A binder for this site on the DUF982 domain-containing protein from Mesorhizobium had to cover greasy side chains while accommodating charges of both signs. The target's helices presented hydrophobic A32, F36, L48, M55 and L58 among acidic E33 and E59 and basic R51 and K52. The structures and outcomes below all came from computation, with nothing measured at the bench.

Target sequence: MKTDVSFDRPVSVALGPSKNVLVNVASANQAAEVLFTKWPNRRGPRHLEARKMVMAALEDLSQSAAARKAFVEAAEEADILVDAGDQ

Starting design, a 71-residue minibinder: MSVEELLERLSDDEKEGFKVFRFLARLEGRYSDELARRFLRELRRRGASDEDEAHRKAVEIYQELVREEAQ

In silico complex, binder last:
Amino acid sequence: MKTDVSFDRPVSVALGPSKNVLVNVASANQAAEVLFTKWPNRRGPRHLEARKMVMAALEDLSQSAAARKAFVEAAEEADILVDAGDQ
Amino acid sequence: MSVEELLERLSDDEKEGFKVFRFLARLEGRYSDELARRFLRELRRRGASDEDEAHRKAVEIYQELVREEAQ
Repeated sequence: MKTDVSFDRPVSVALGPSKNVLVNVASANQAAEVLFTKWPNRRGPRHLEARKMVMAALEDLSQSAAARKAFVEAAEEADILVDAGDQ
Repeated sequence: MSVEELLERLSDDEKEGFKVFRFLARLEGRYSDELARRFLRELRRRGASDEDEAHRKAVEIYQELVREEAQ
């Protein structure tokens, strides 16, 4: 699927069993891949919310800020957030 | 039964599971109505009581179906 929704600032997360793989997530498709296939074993309500928001953003091709925010909150919940590109 | 008829049998929470299946199958280039019907029958059989459970089961069922195709 070639459609995507870019984040206005990327989000960096630490993946892998020792949190040693830095991944820069710059779009809803990249966020979805990480959420569904690369996420650590720690999951909570923010992970569910992020999956829903990212899928909705890709369906509507809109709401990138809300999807990004939900992804950041899921990464905080899982203790893998490295840099939210905060201003 | 059609995808639409099978989908109507699902609760609103279970329909969230179908959204996950559809997303994953399209992402990997595997979507077909046949695969969708197999997914929907299995999700209905297992049931789910909330969206998070439906999402988890959707991933599990999708992965099992992909493995069966590799046979």

In the starting model, the binder's V20, F23 and L24, in helix 2, gathered around target F36. From helix 4, binder E51 paired with target K52, while D52 and H55 met target L48 and R51. Each candidate was compared with the parent sequence, meaning the best design up to that point. Mutations always refer to the binder.

The first candidate carried F23M, replacing a ring that lay against target A32, F36, M55 and L58. It was predicted to bind more tightly and became the parent sequence. Methionine reached the same residues, and binder L27 gained a contact with target N29. The flexible side chain may have settled more easily onto the patch in this background.

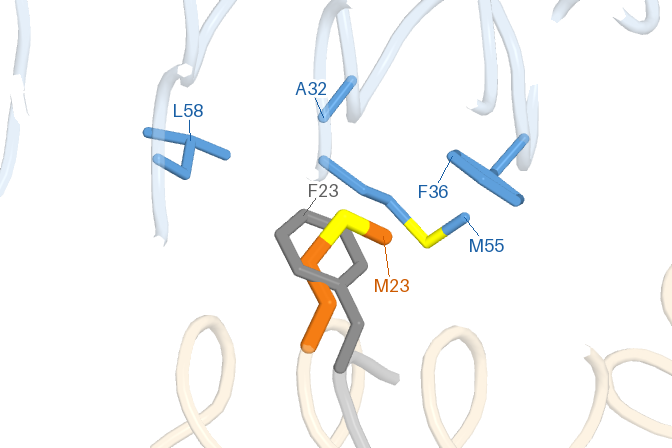
F23M beside target A32, F36, M55 and L58, with the old side chain in gray, the new one in orange and target residues in blue. Each close-up shows one of several predicted models, with close polar atoms joined by dashes; a bond that most other predictions lack is treated as absent in the text.

R30K changed a loop arginine that had no consistent contact with the target. The ranking was essentially unchanged, and the mutation was not kept. Lysine also stayed clear of the target, so a swap that preserved the charge probably had little to alter.

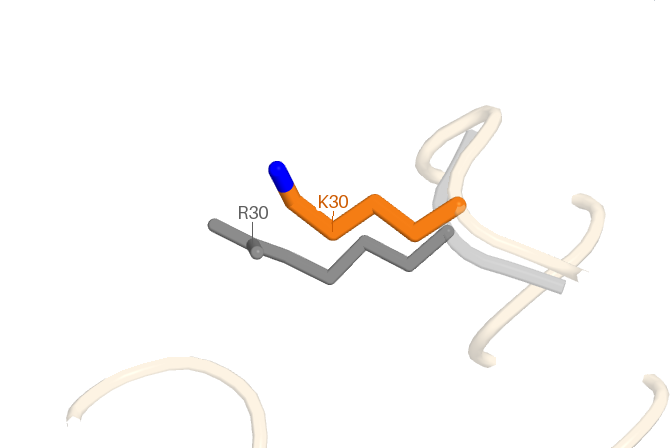
R30K, with no target residue close enough to be drawn.

R22K made the same substitution in helix 2, where the arginine formed a salt bridge with target E59. This candidate ranked far higher and was carried forward. K22 made no lasting contact, but binder K19, a helical turn away, took over the bridge. Binder H55 also reached target F36, while binder M23 left target L58 and binder E51 lost its bridge to target K52. The gain plausibly came from this rearrangement, with K19 a better-placed partner for the acid.

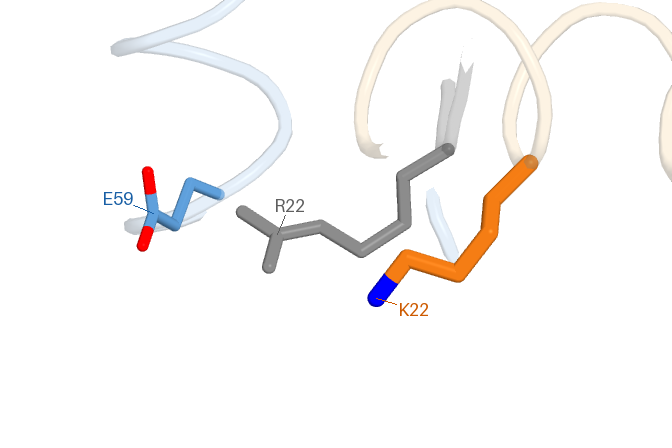
R22K and target E59.

M23F then restored the original ring in place of a methionine that touched target A32, F36 and M55. Predicted binding was much weaker, so methionine stayed. The phenylalanine added contacts with target N29, E33 and L58, and binder E51 regained its bridge. However, binder K19 lost target E59, and binder V59 lost target F36. The broader footprint may have come at the expense of the fit elsewhere.

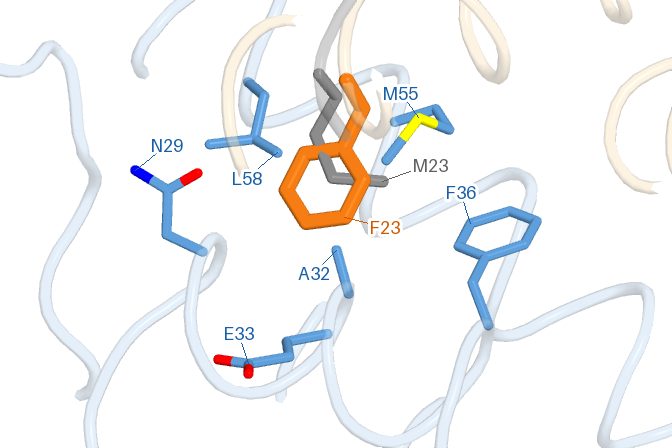
M23F among target N29, A32, E33, F36, M55 and L58.

V20T put a hydroxyl in place of a methyl group on the valine that rested against target F36 and M55. It ranked far below the parent sequence, and the complex could not be modelled with confidence. Since threonine has nearly the shape of valine, the likely cost was polarity against a hydrophobic surface.

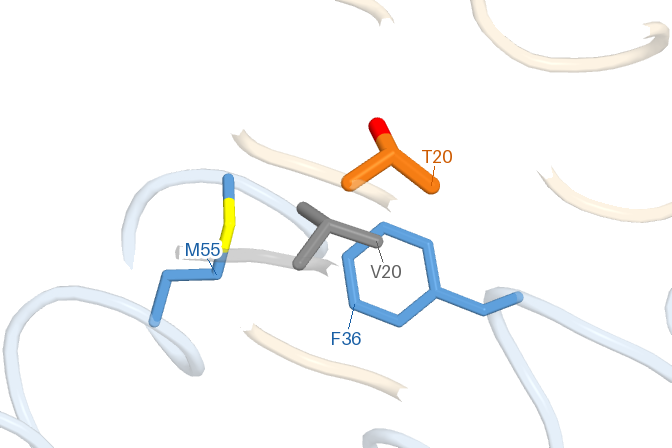
V20T with target F36 and M55.

V20M offered a longer, unbranched hydrophobic side chain to the same target residues, F36 and M55. This mutation was computed to be strongly unfavorable. Methionine kept those contacts, but the binder shifted: its K19 parted from target E59, and its H55 and V59 from target F36. Together, the substitutions at position 20 suggested a need for something both compact and nonpolar.

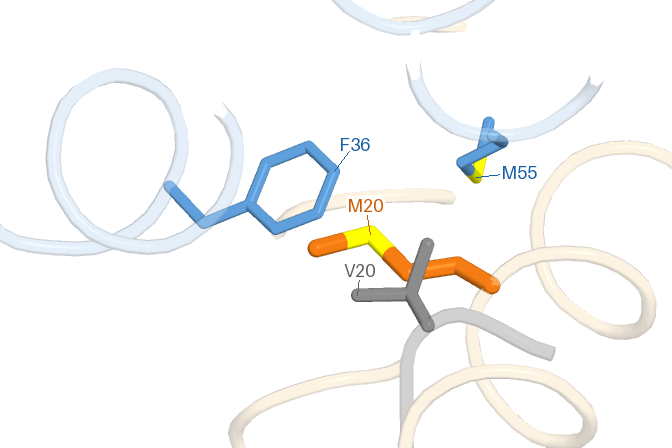
V20M with target F36 and M55.

K19R altered the lysine that now paired with target E59. The candidate was predicted to bind much worse. Arginine preserved the salt bridge and also touched target M55, while binder E51 traded its close packing against target K52 for a salt bridge. These contacts did not readily explain the drop, although the bulkier guanidinium group may have fitted less well.

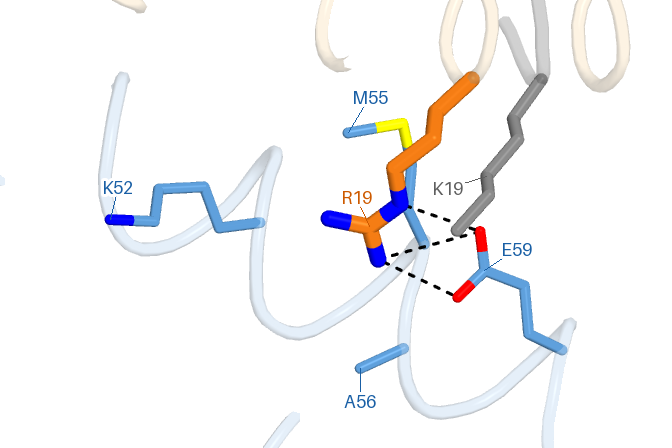
R19 replacing K19 near target K52, M55, A56 and E59.

E51D shortened the helix 4 glutamate that leaned on target K52. It was expected to hurt considerably. Aspartate kept the contact and formed a salt bridge with that lysine, but binder K19 lost target E59 and binder H55 lost target F36. Pairing through a shorter side chain may have drawn the binder away from those other partners.

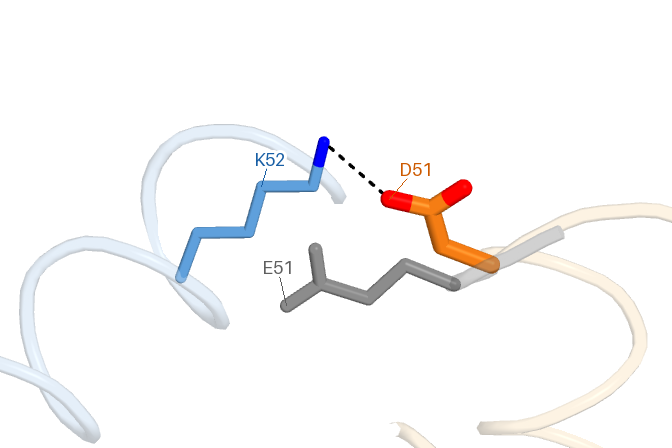
E51D and target K52.

Next door, D52V replaced an aspartate that sat against target L48 and formed a salt bridge with target R51. The ranking fell sharply. Valine only grazed the leucine and had no charge to offer the arginine. The bridge from binder K19 disappeared too, as did the contacts of binder H55 and V59 with target F36, though binder L24 gained one there. The acid had probably helped to anchor helix 4.

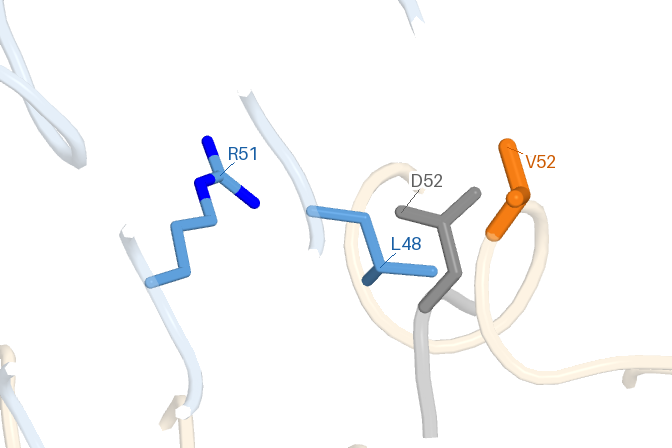
D52V with target L48 and R51.

The next candidate combined K15R and M23F. K15, in helix 2, had no regular partner on the target, while M23 touched target A32, F36 and M55. The pair was predicted to bind better and became the parent sequence. R15 also made no persistent contact. F23 now lay against target A32, E33 and L58, while binder V20 lost target M55 and binder V59 lost target F36.

This candidate differed from the earlier M23F candidate only by K15R, so the arginine appeared to be what made the ring favorable here. Its effect was presumably indirect, perhaps through the positioning of helix 2, since the K19 bridge survived this time. K15R was never tested alongside M23.

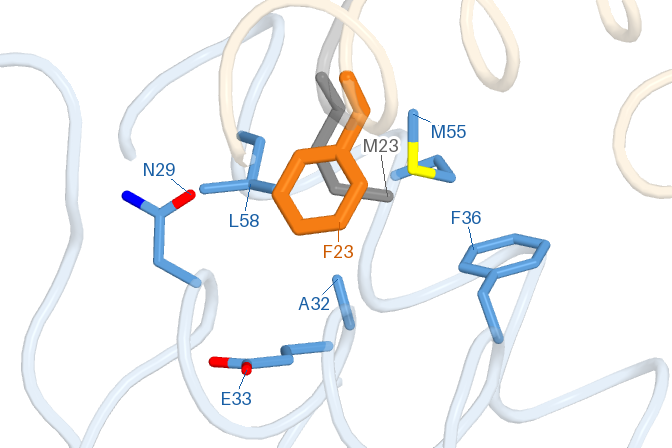
The M23F mutation of this pair, with target N29, A32, E33, F36, M55 and L58.

L35M changed a helix 3 leucine that did not reliably touch the target. The candidate was predicted to bind far more weakly. Methionine stayed off the interface as well, leaving the result unexplained by contacts; a disturbance of the binder's own packing was one possibility.

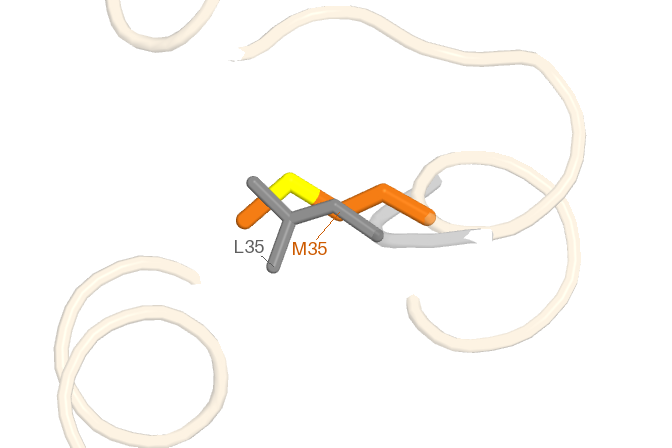
L35M, with no target residue near enough to appear.

F23Y added a hydroxyl to the ring that met target A32, E33 and L58. It ranked much lower. Tyrosine retained target A32 and L58, reached target M1, and hydrogen-bonded to the backbone of target N29 and E33, while binder H55 lost target F36. Accommodating the longer, rigid side chain may have cost more than the hydrogen bonds returned.

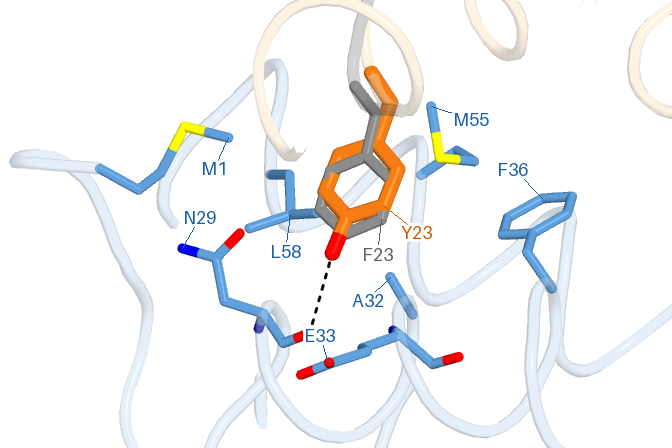
F23Y among target M1, N29, A32, E33, F36, M55 and L58.

E51D was tried again in the newer parent sequence, where the glutamate still rested on target K52. The mutation was computed to be very unfavorable. Aspartate again added a salt bridge to that lysine, and binder K19 again lost target E59, this time to binder K22. New contacts from binder K19 and V20 to target M55 did not compensate. The repeat supported the idea that the length of this acid mattered to the wider fit.

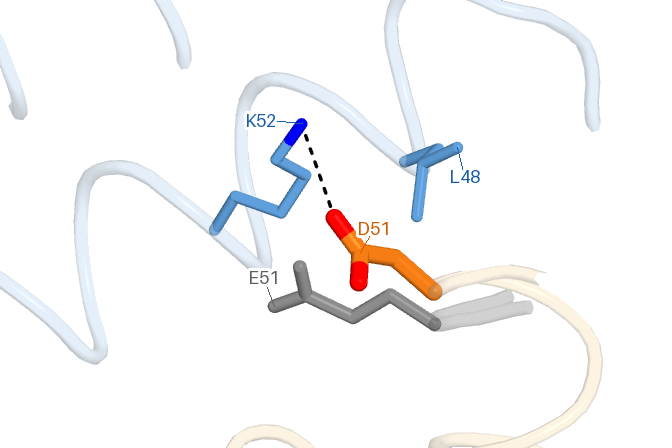
E51D near target L48 and K52.

L24P and E51S came together, replacing a leucine that only brushed target F36 and T37 and the glutamate beside target K52. This candidate ranked far lower and yielded no reliable binding arrangement. Proline could have disrupted helix 2, and serine lacked both the reach and the charge of glutamate, but their effects could not be separated.

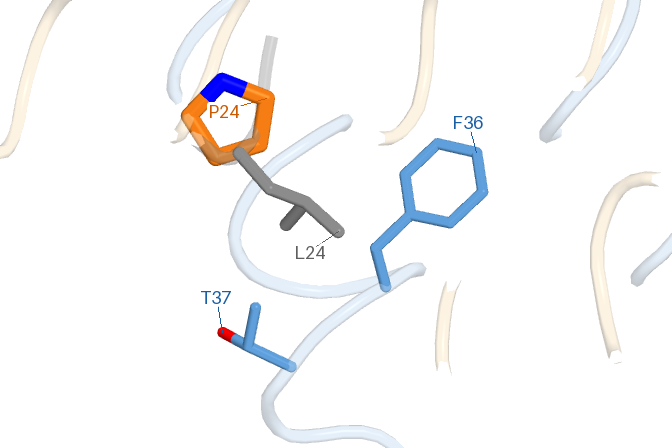
L24P with target F36 and T37, the variant laid onto the earlier design's pose.

F23E put an acid in place of the ring against target A32, E33 and L58. Predicted binding stayed about level, and the parent sequence was retained. Glutamate touched target M55 and L58, presumably through its methylene groups. Binder V20 regained target M55, and binder R26 and L27 reached target N29, the arginine through a hydrogen bond. These additions may have offset the lost ring, so position 23 did not strictly need a hydrophobic residue.

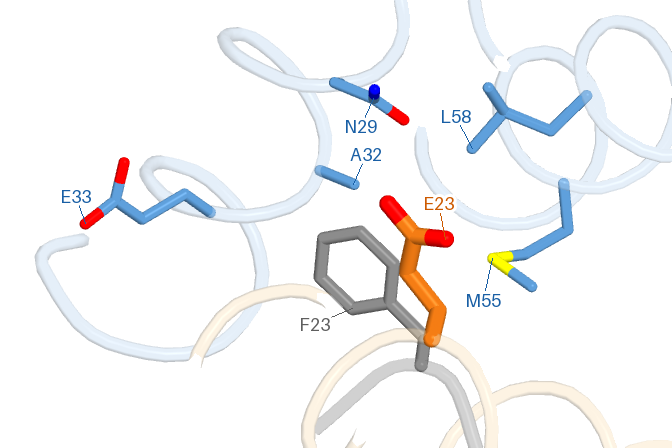
F23E among target N29, A32, E33, M55 and L58.

E51Y and D52Y together replaced the helix 4 acids, of which E51 touched target K52 and D52 engaged target L48 and R51. The pair was predicted to bind far worse, and no dependable pose emerged. Removing negative charge and adding bulk opposite a basic patch was the likely cause, though neither mutation could be blamed individually.

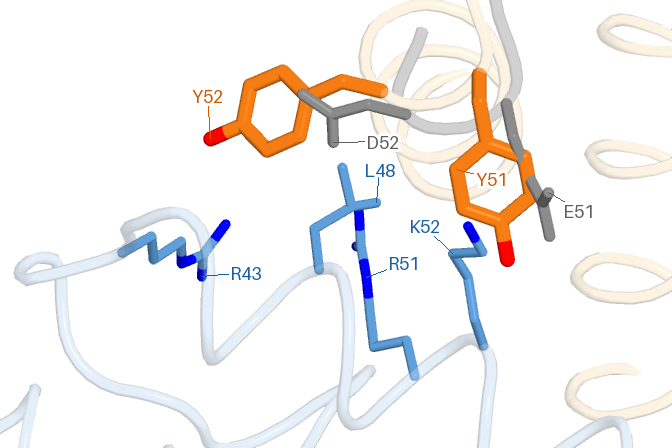
E51Y and D52Y near target R43, L48, R51 and K52.

The best design overall was the candidate that combined K15R and M23F. It ranked far above the start and had a confidently predicted interface. Because position 23 had returned to phenylalanine, it differed from the start only by K15R and R22K, neither of which held a steady contact with the target.

Final sequence: MSVEELLERLSDDEREGFKVFKFLARLEGRYSDELARRFLRELRRRGASDEDEAHRKAVEIYQELVREEAQ

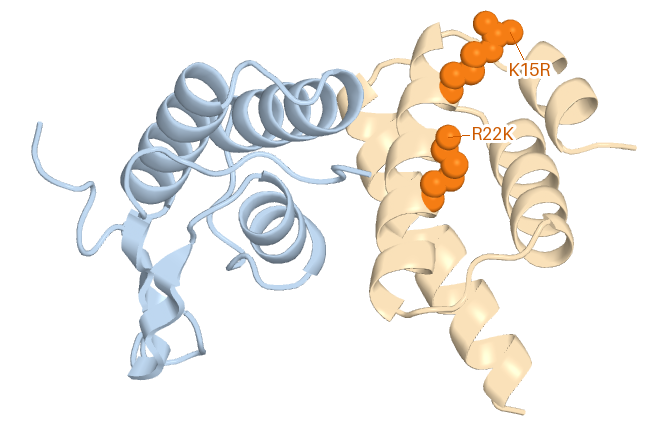
The whole final complex, with the target in pale blue, the binder in pale orange and the side chains that differ from the start as orange spheres.

Against this target, the predictions favored a compact hydrophobic core of contacts flanked by well-placed charges. On binder helix 2, that meant valine at 20 against target F36 and lysine at 19 paired with target E59, in a background of K22 and R15. Position 23 was more adaptable: phenylalanine, methionine and glutamate each served in a suitable background. On helix 4, the preferred residues were glutamate at 51 beside target K52 and aspartate at 52 against target L48 and R51. Binder H55, which touched target F36 and hydrogen-bonded to target R51, and binder L27, against target E33, completed the interface but were never varied.

The predictions argued against a polar or longer side chain at 20, arginine at 19, tyrosine at 23, methionine at 35, and shortening E51 or removing the helix 4 acids. They also gave little reason to pursue an extra salt bridge or hydrogen bond for its own sake, since such gains often came with the loss of the binder's contacts to target E59 or F36.